The target was a DUF2087 domain-containing protein from Proteinivorax.

Target sequence: MNEIFETTQAQQEKIIKNYFEENEKLKLKQMPAKQKRKAVILKRIAEEFNPDSKYTEKEVNDLIENIYPDYVTIRRYLIEFGFMERTKDGSKYWIKR

Starting nanobody, numbered sequentially: QVKLEESGGGSVQTGGSLRLTCAASGRTFSIAIMGWFRQAPGKEREFVSGIDLEDGGTGYADSVKGRFTISRDNAKNTVDLQMNSLKPEDTAIYYCAAHLLEDLILGRGKFDYWGQGTQVTVSS

This is the structural model for those sequences.
């Protein structure tokens, strides 16, 4: 099934290489338009969070802002694409398993 | 937060045609692939066909290639399965299923959401 509809490890690495600058710090050059490319980018950004931690919204914003200036869009996408979860009042965020 | 509803099942004679429709509702922007599975009595559920909702790429099980055609309408959030040249071996409950973008990217193989199924019966 996934073989038919492939987004292989190699394809994901190519997308990351094209959209990120990875010197000493991770920087996203631009947000892709395609949904699959967005999902790959968001997965990579999600990896910068500690999966055992819970974050306030400000902590999430500050972490993302070091990667990309439009942290509101990225924060919203991390929730919408299912990489992060949050409380209904937005007081805590965490990586989805 | 995704609901899938199948329609279009029924009974036909060998050589006949049926068209199944699956309508998705709820949080549909996160769906990467919609597809069809079927389960005949006493057998395991098997993949029939799937379509990538972003690029339109399709896949088919060998047993249905050339006879079944999957298509999408992203404006209506529907996927259709046109089944032609039906055989008694195609008799099964047909299930619509959805695979999320996150699971596709993470390499998870299972579909997250399933419809209730619609019966297709092909008589000789």
């Amino acid at each position: 099934m996934n073989e038919i509809f492939e987004t292989t490890q190699a394809q994901q690495e190519k997308i990351i290489k094209n959209y990120f600058e990875e010197n000493e710090k991770l920087k996203l050059k631009q947000m892709p338009a395609k949904q699959k490319r967005k999902a790959v980018i968001l997965k990579r950004i999600a990896e910068e969070f500690n999966p055992d931690s819970k974050y306030t919204e400000k902590e999430v914003n500050d972490l993302i802002e070091n990667i990309y200036p439009d942290y509101v869009t990225i924060r919203r996408y991390l929730i919408e694409f299912g990489f992060m979860e949050r409380t209904k009042d937005g007081s805590k965020y965490w990586i989805k398993r | 937060q995704v609901k899938l509803e199948e329609s279009g099942g029924g009974s036909v004679q060998t050589g006949g045609s049926l068209r199944l429709t699956c309508a998705a509702s709820g949080r549909t922007f996160s769906i990467a692939i919609m597809g069809w599975f079927r389960q005949a009595p006493g057998k395991e559920r098997e993949f029939v066909s799937g379509i990538d909702l972003e690029d339109g790429g399709t896949g088919y099980a060998d047993s249905v290639k050339g006879r079944f055609t999957i298509s999408r309408d992203n404006a209506k959030n529907t996927v259709d399965l046109q089944m032609n040249s039906l055989k008694p071996e195609d008799t099964a409950i047909y299930y619509c299923a959805a695979h999320l973008l996150e699971d596709l990217i993470l390499g998870r193989g299972k579909f997250d959401y399933w419809g209730q199924g619609t019966q297709v019966t092909v008589s000789s």

All structures and outcomes here are computed predictions, untested by experiment.

## Step 1: E102I

The E102I variant of the binder gained a great deal of predicted affinity and became the parent sequence. In CDR3, the glutamate had rested against target G82 and F83 and formed a salt bridge with K96. Isoleucine gave up the bridge but stayed against the same loop, which probably suits a nonpolar neighbor better than a charge.

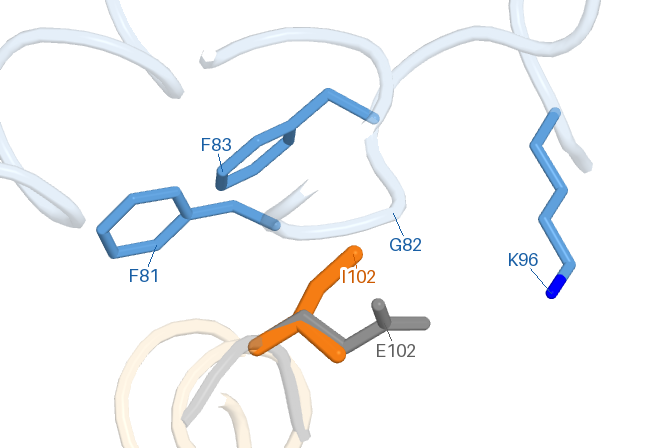
E102I beside target F81, G82, F83 and K96, with the old side chain gray, the new one orange and target residues blue. The close-ups each come from a single predicted structure, whose polar contacts are dashed; the description keeps to bonds found in a majority of the models.

## Step 2: F111Y

According to the prediction, F111Y made the binder worse at holding the target, and it was dropped. This CDR3 phenylalanine had no stable partner in the parent sequence, and tyrosine only grazed target N2. The contacts do not explain the loss.

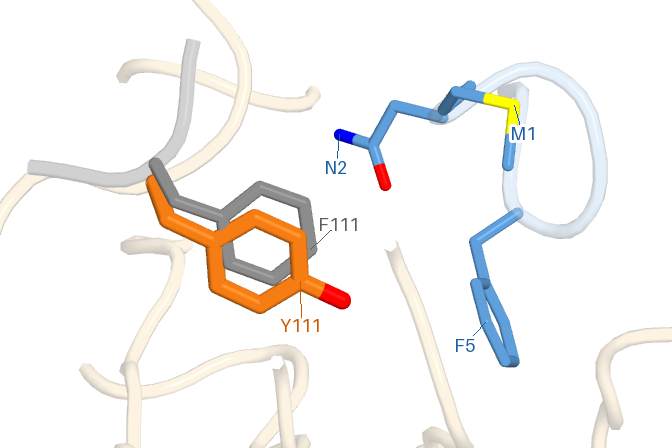
F111Y near target M1, N2 and F5.

## Step 3: F29H/D52E/L100G/I105L

With F29H/D52E/L100G/I105L, the modelled binder held the target far less firmly, and the set was discarded. Binder F29 had met target E80, D52 had engaged F5 and K36, and I105 had nestled among T7, A39, V40 and K43; L100 had no regular partner. The variant could not be placed reliably, and no single mutation can be blamed.

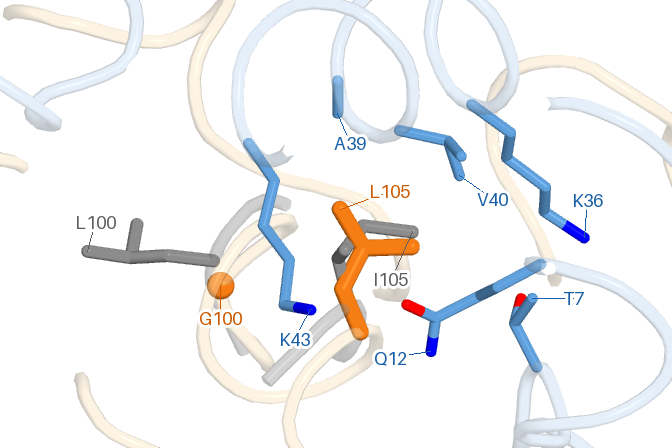
I105L and L100G with target T7, Q12, K36, A39, V40 and K43.

## Step 4: D55E

In this model, D55E appeared to leave the binder no better or worse at binding the target, so the aspartate stayed. Either acid at this CDR2 position paired with target K36. The binder shifted, trading some contacts for others, apparently without net benefit.

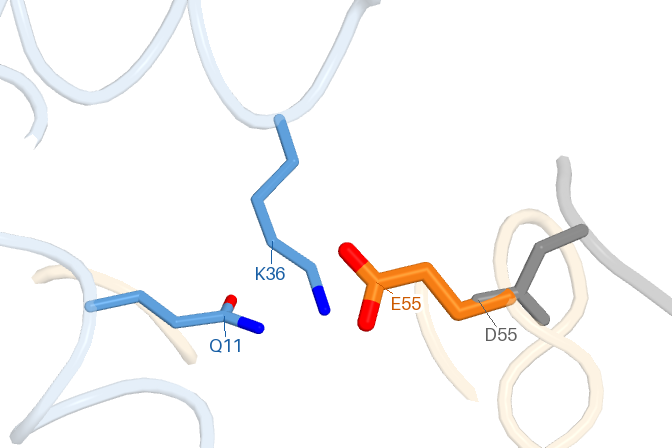
D55E beside target Q11 and K36.

## Step 5: L104N

L104N likely left complex formation about unaffected in the model and was not retained. The CDR3 leucine had lain against target F5, E6 and K36, whereas asparagine hydrogen-bonded to T7 and the F5 backbone. These bonds may have offset the lost packing and the loss of binder D55's salt bridge.

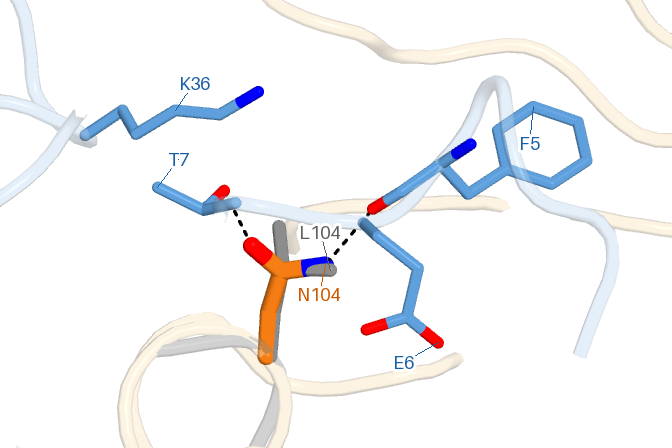
L104N with target F5, E6, T7 and K36.

## Step 6: R27Y/I51N/G57P/L104M

The R27Y/I51N/G57P/L104M variant lost predicted affinity and was set aside. Binder P57 reached target I4, and N51 stayed peripheral, but Y27 lacked the arginine's hydrogen bond to the E80 backbone and M104 lost F5. Binder E54 and D55 also let go of target K36, which may have mattered, though the mutations cannot be separated.

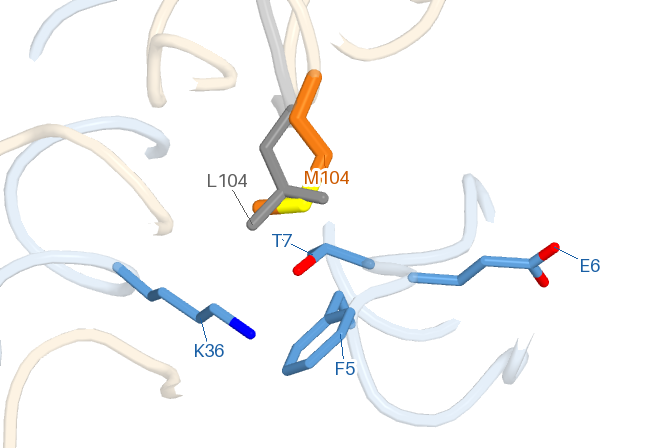
L104M with target F5, E6, T7 and K36.

## Step 7: I105Y

According to the prediction, I105Y made the binder much worse at holding the target, and it was rejected. The CDR3 isoleucine had fitted among target T7, A39, V40 and K43, its backbone bonded to Q12. Tyrosine yielded no dependable arrangement of the complex, plausibly because its ring was too large for that space.

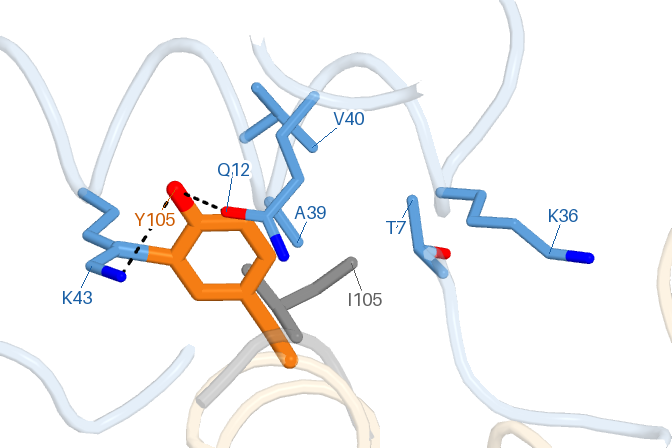
I105Y with target T7, Q12, K36, A39, V40 and K43.

## Step 8: I33Y

With I33Y, the modelled binder held the target less firmly, so isoleucine remained. Both CDR1 side chains leaned on target F5, and tyrosine added a hydrogen bond to its backbone. That bond perhaps could not pay for fitting in a larger, more polar group.

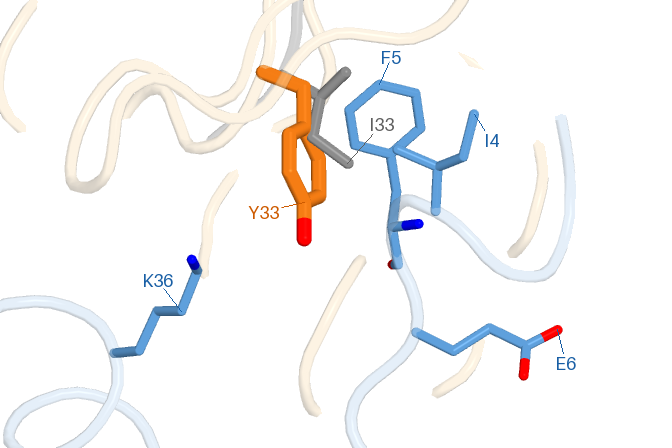
I33Y beside target I4, F5, E6 and K36.

## Step 9: F111L

In this model, F111L appeared to leave binding essentially unchanged, and it was not adopted. Leucine reached target M1, where phenylalanine had made no lasting contact, and binder I33 and F37 joined it, while L104 lost target K36. Extra contact at the target's N-terminus seemed to be worth little.

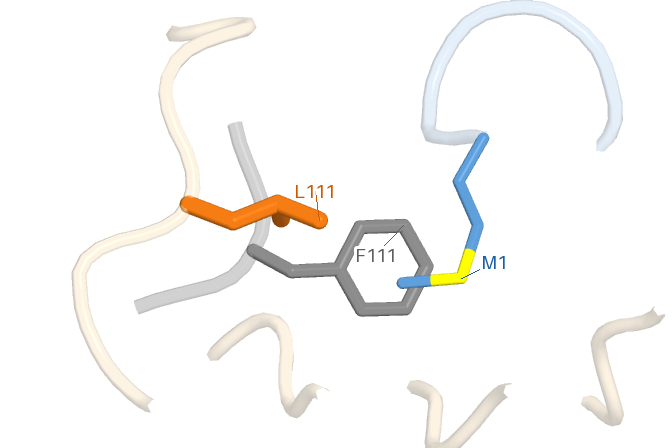
F111L beside target M1.

## Step 10: S30I

S30I likely favored complex formation, according to the model, and entered the parent sequence. The CDR1 serine had skimmed target E80, and isoleucine brushed F81 as well. Nonpolar surface near that ring may have helped, although such light contact hardly explains the gain.

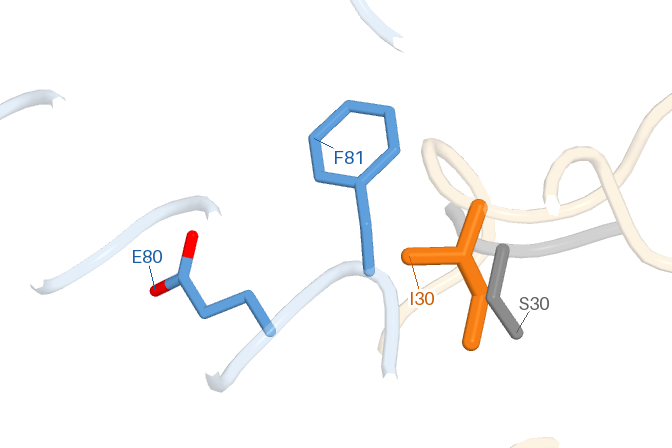
S30I beside target E80 and F81.

## Step 11: D52E/D55E/L101W/D103N

The D52E/D55E/L101W/D103N variant gained predicted affinity, and all four mutations were carried forward. In CDR3, W101 kept the leucine's contacts with target Q35, K36 and F81 and extended to A39, while position 103 still had no firm partner. As the binder shifted, E52 left target F5 and K36 for I4, and E55 maintained its salt bridge to K36. The broad indole is a plausible contributor, but it was never tried alone.

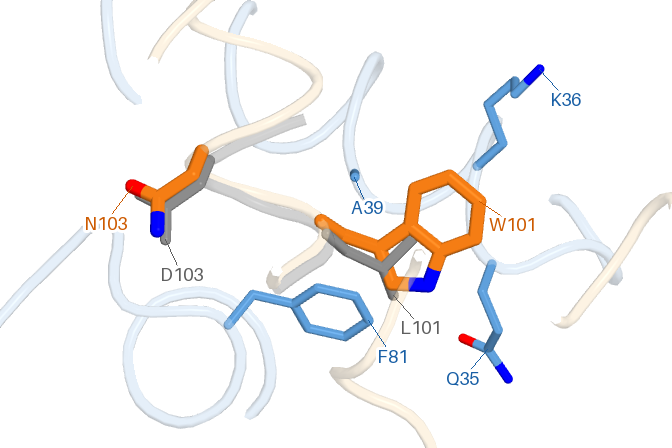
L101W and D103N with target Q35, K36, A39 and F81.

## Step 12: I105N

According to the prediction, I105N made the binder far worse at holding the target, and it was dropped. Asparagine offered hydrogen bonds to target T7, Q12 and K43, but the isoleucine's packing against Q12, A39, V40 and K43 vanished and the binder moved. Taken with the tyrosine result, this suggested a site needing a compact hydrophobic side chain.

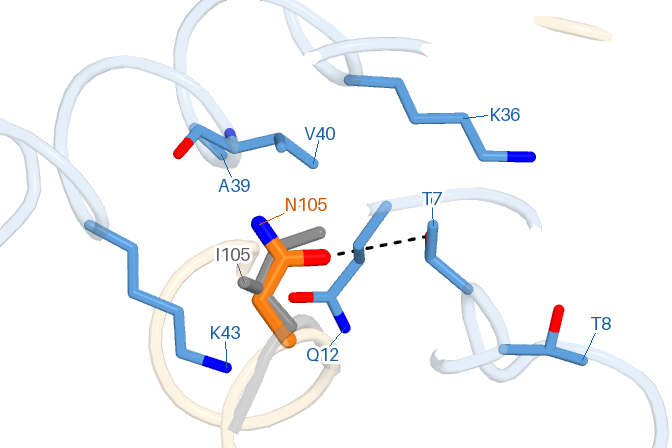
I105N with target T7, T8, Q12, K36, A39, V40 and K43.

## Step 13: E54I

With E54I, the modelled binder held the target much less firmly, so the glutamate stayed. It had reached from CDR2 along target K34 and Q35 and hydrogen-bonded to the backbone of Q35 and K36. A carboxylate suits exposed amides at the start of a helix; isoleucine cannot accept such bonds and found no stable contact.

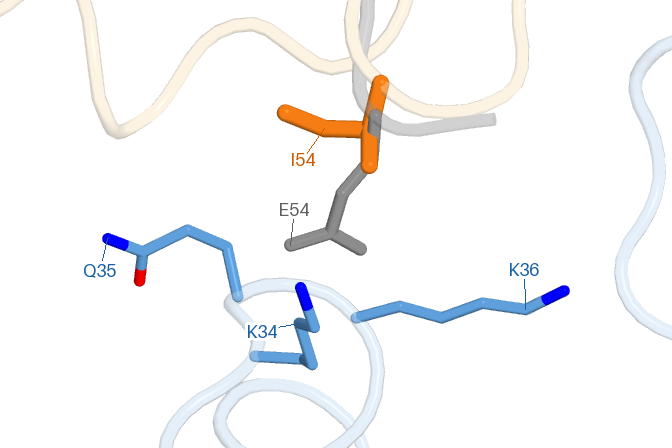
E54I beside target K34, Q35 and K36.

## Step 14: R27Y/F29V/G59M/I102L

In this model, R27Y/F29V/G59M/I102L appeared to leave the binder far worse at binding, and the set was discarded. Binder M59 gained target M1, I4 and F5, and L102 added K96 and a backbone bond to F81. However, V29 lost F81, Y27 made no lasting contact, and the shifted binder's E54 and E55 lost their bonds to K36. The new contacts apparently failed to compensate, with no single culprit identifiable.

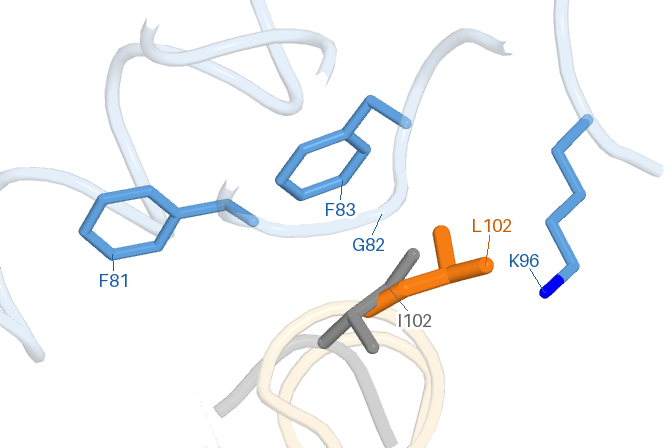
I102L beside target F81, G82, F83 and K96.

## Step 15: H99L

H99L likely favored complex formation in the model and joined the parent sequence. Histidine and leucine at this CDR3 position both touched target F5, and after the mutation binder L104 also reached I4. A fully nonpolar side chain presumably matched the phenyl ring better than imidazole did.

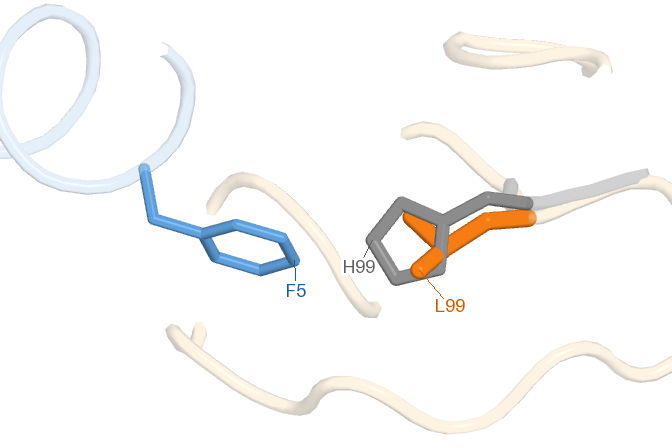
H99L beside target F5.

## Step 16: E55Q

The E55Q variant roughly kept its predicted affinity and was not taken forward. A hydrogen bond to target K36 replaced the salt bridge, suggesting that a polar partner for the lysine sufficed here without a charge.

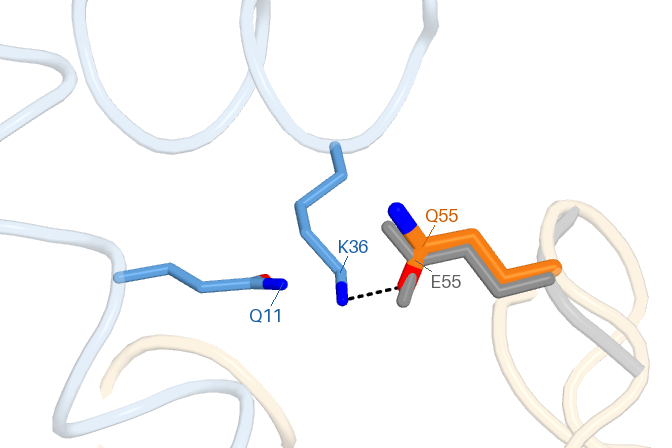
E55Q beside target Q11 and K36.

## Step 17: L104Y

According to the prediction, L104Y made the binder worse at holding the target, and leucine was kept. It had covered target I4, F5 and T8, with a backbone bond to Q9. Tyrosine retained F5 and hydrogen-bonded to T7 but lost the rest, and binder E55 parted from target K36. Since asparagine had been tolerated earlier, bulk seemed a likelier problem than polarity.

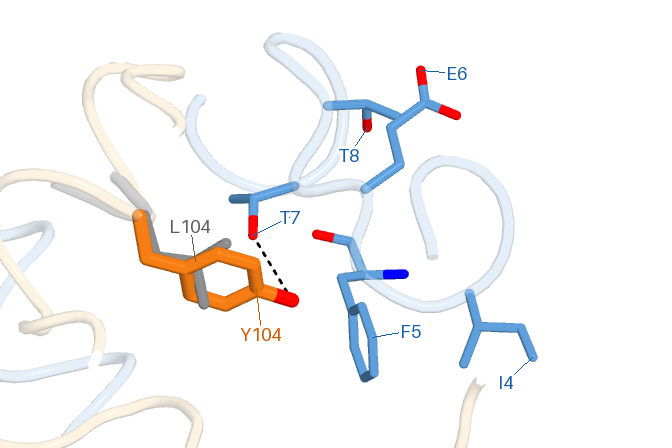
L104Y with target I4, F5, E6, T7 and T8.

## Step 18: E54W

With E54W, the modelled binder held the target less firmly, and the mutation was rejected. Tryptophan lay against target Q35 but, like isoleucine, lost the backbone hydrogen bonds. The remaining contact, and binder E52 taking over the K36 salt bridge from E55, may explain the milder penalty.

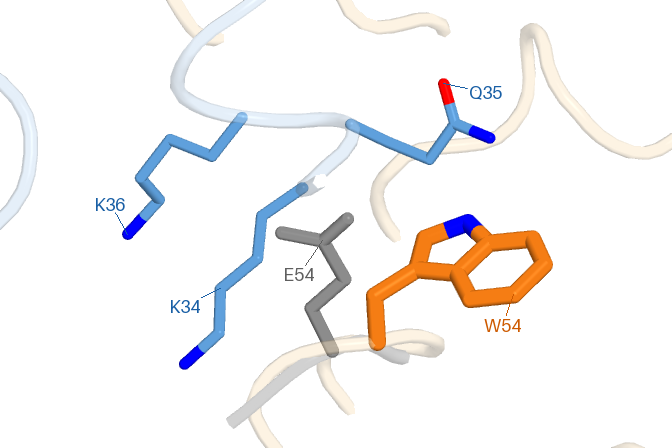
E54W beside target K34, Q35 and K36.

## Step 19: I33R

In this model, I33R appeared to leave the binder much worse at binding, and it was dropped. Isoleucine had touched target M1; arginine instead lay along F5 and E6 and bonded to the I4 and F5 backbone. The binder shifted, separating its L99 from target F5 and its E55 from K36. As with tyrosine, a large polar group seemed to cost more than its hydrogen bonds returned.

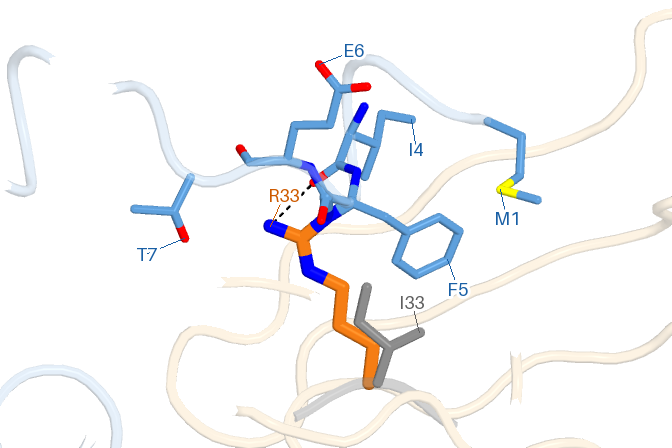
I33R with target M1, I4, F5, E6 and T7.

## What the predictions favor

The best design came from step 15, carried S30I/D52E/D55E/H99L/L101W/E102I/D103N, and was predicted to bind far better than the starting nanobody.

Final sequence: QVKLEESGGGSVQTGGSLRLTCAASGRTFIIAIMGWFRQAPGKEREFVSGIELEEGGTGYADSVKGRFTISRDNAKNTVDLQMNSLKPEDTAIYYCAALLWINLILGRGKFDYWGQGTQVTVSS

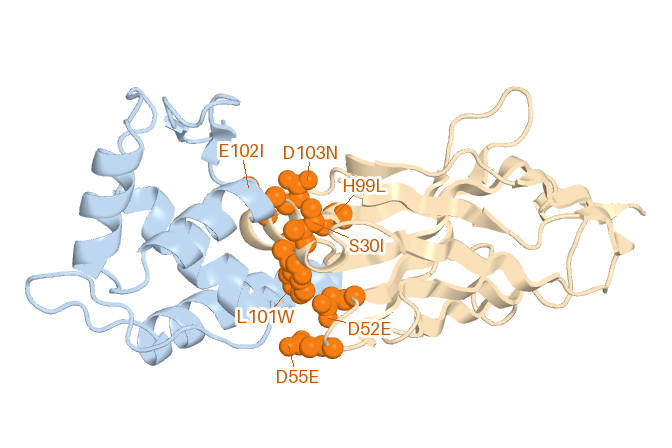
The final complex, with the target pale blue, the binder pale orange and side chains that differ from the start as orange spheres.

The predictions favored a largely hydrophobic CDR3: leucine at 99 against target F5, isoleucine at 102 against G82 and F83, and above all isoleucine at 105 against A39, V40 and K43. Tryptophan at 101 spanned target Q35, K36, A39 and F81, though its own contribution was not isolated. In CDR1, isoleucine was preferred at 30 and 33, with F29 resting against target E80 and F81.

The main polar anchor was binder E54, bonded to the backbone of target Q35 and K36. Position 55 could meet the K36 side chain with either an acid or glutamine, and 104 accepted leucine or asparagine.

The models argued against tyrosine at binder positions 33, 104, 105 and 111, arginine at 33, asparagine at 105, a return to glutamate at 102, and hydrophobic replacements at 54. New hydrogen bonds were no assurance of improvement, particularly where they displaced well-fitted nonpolar packing.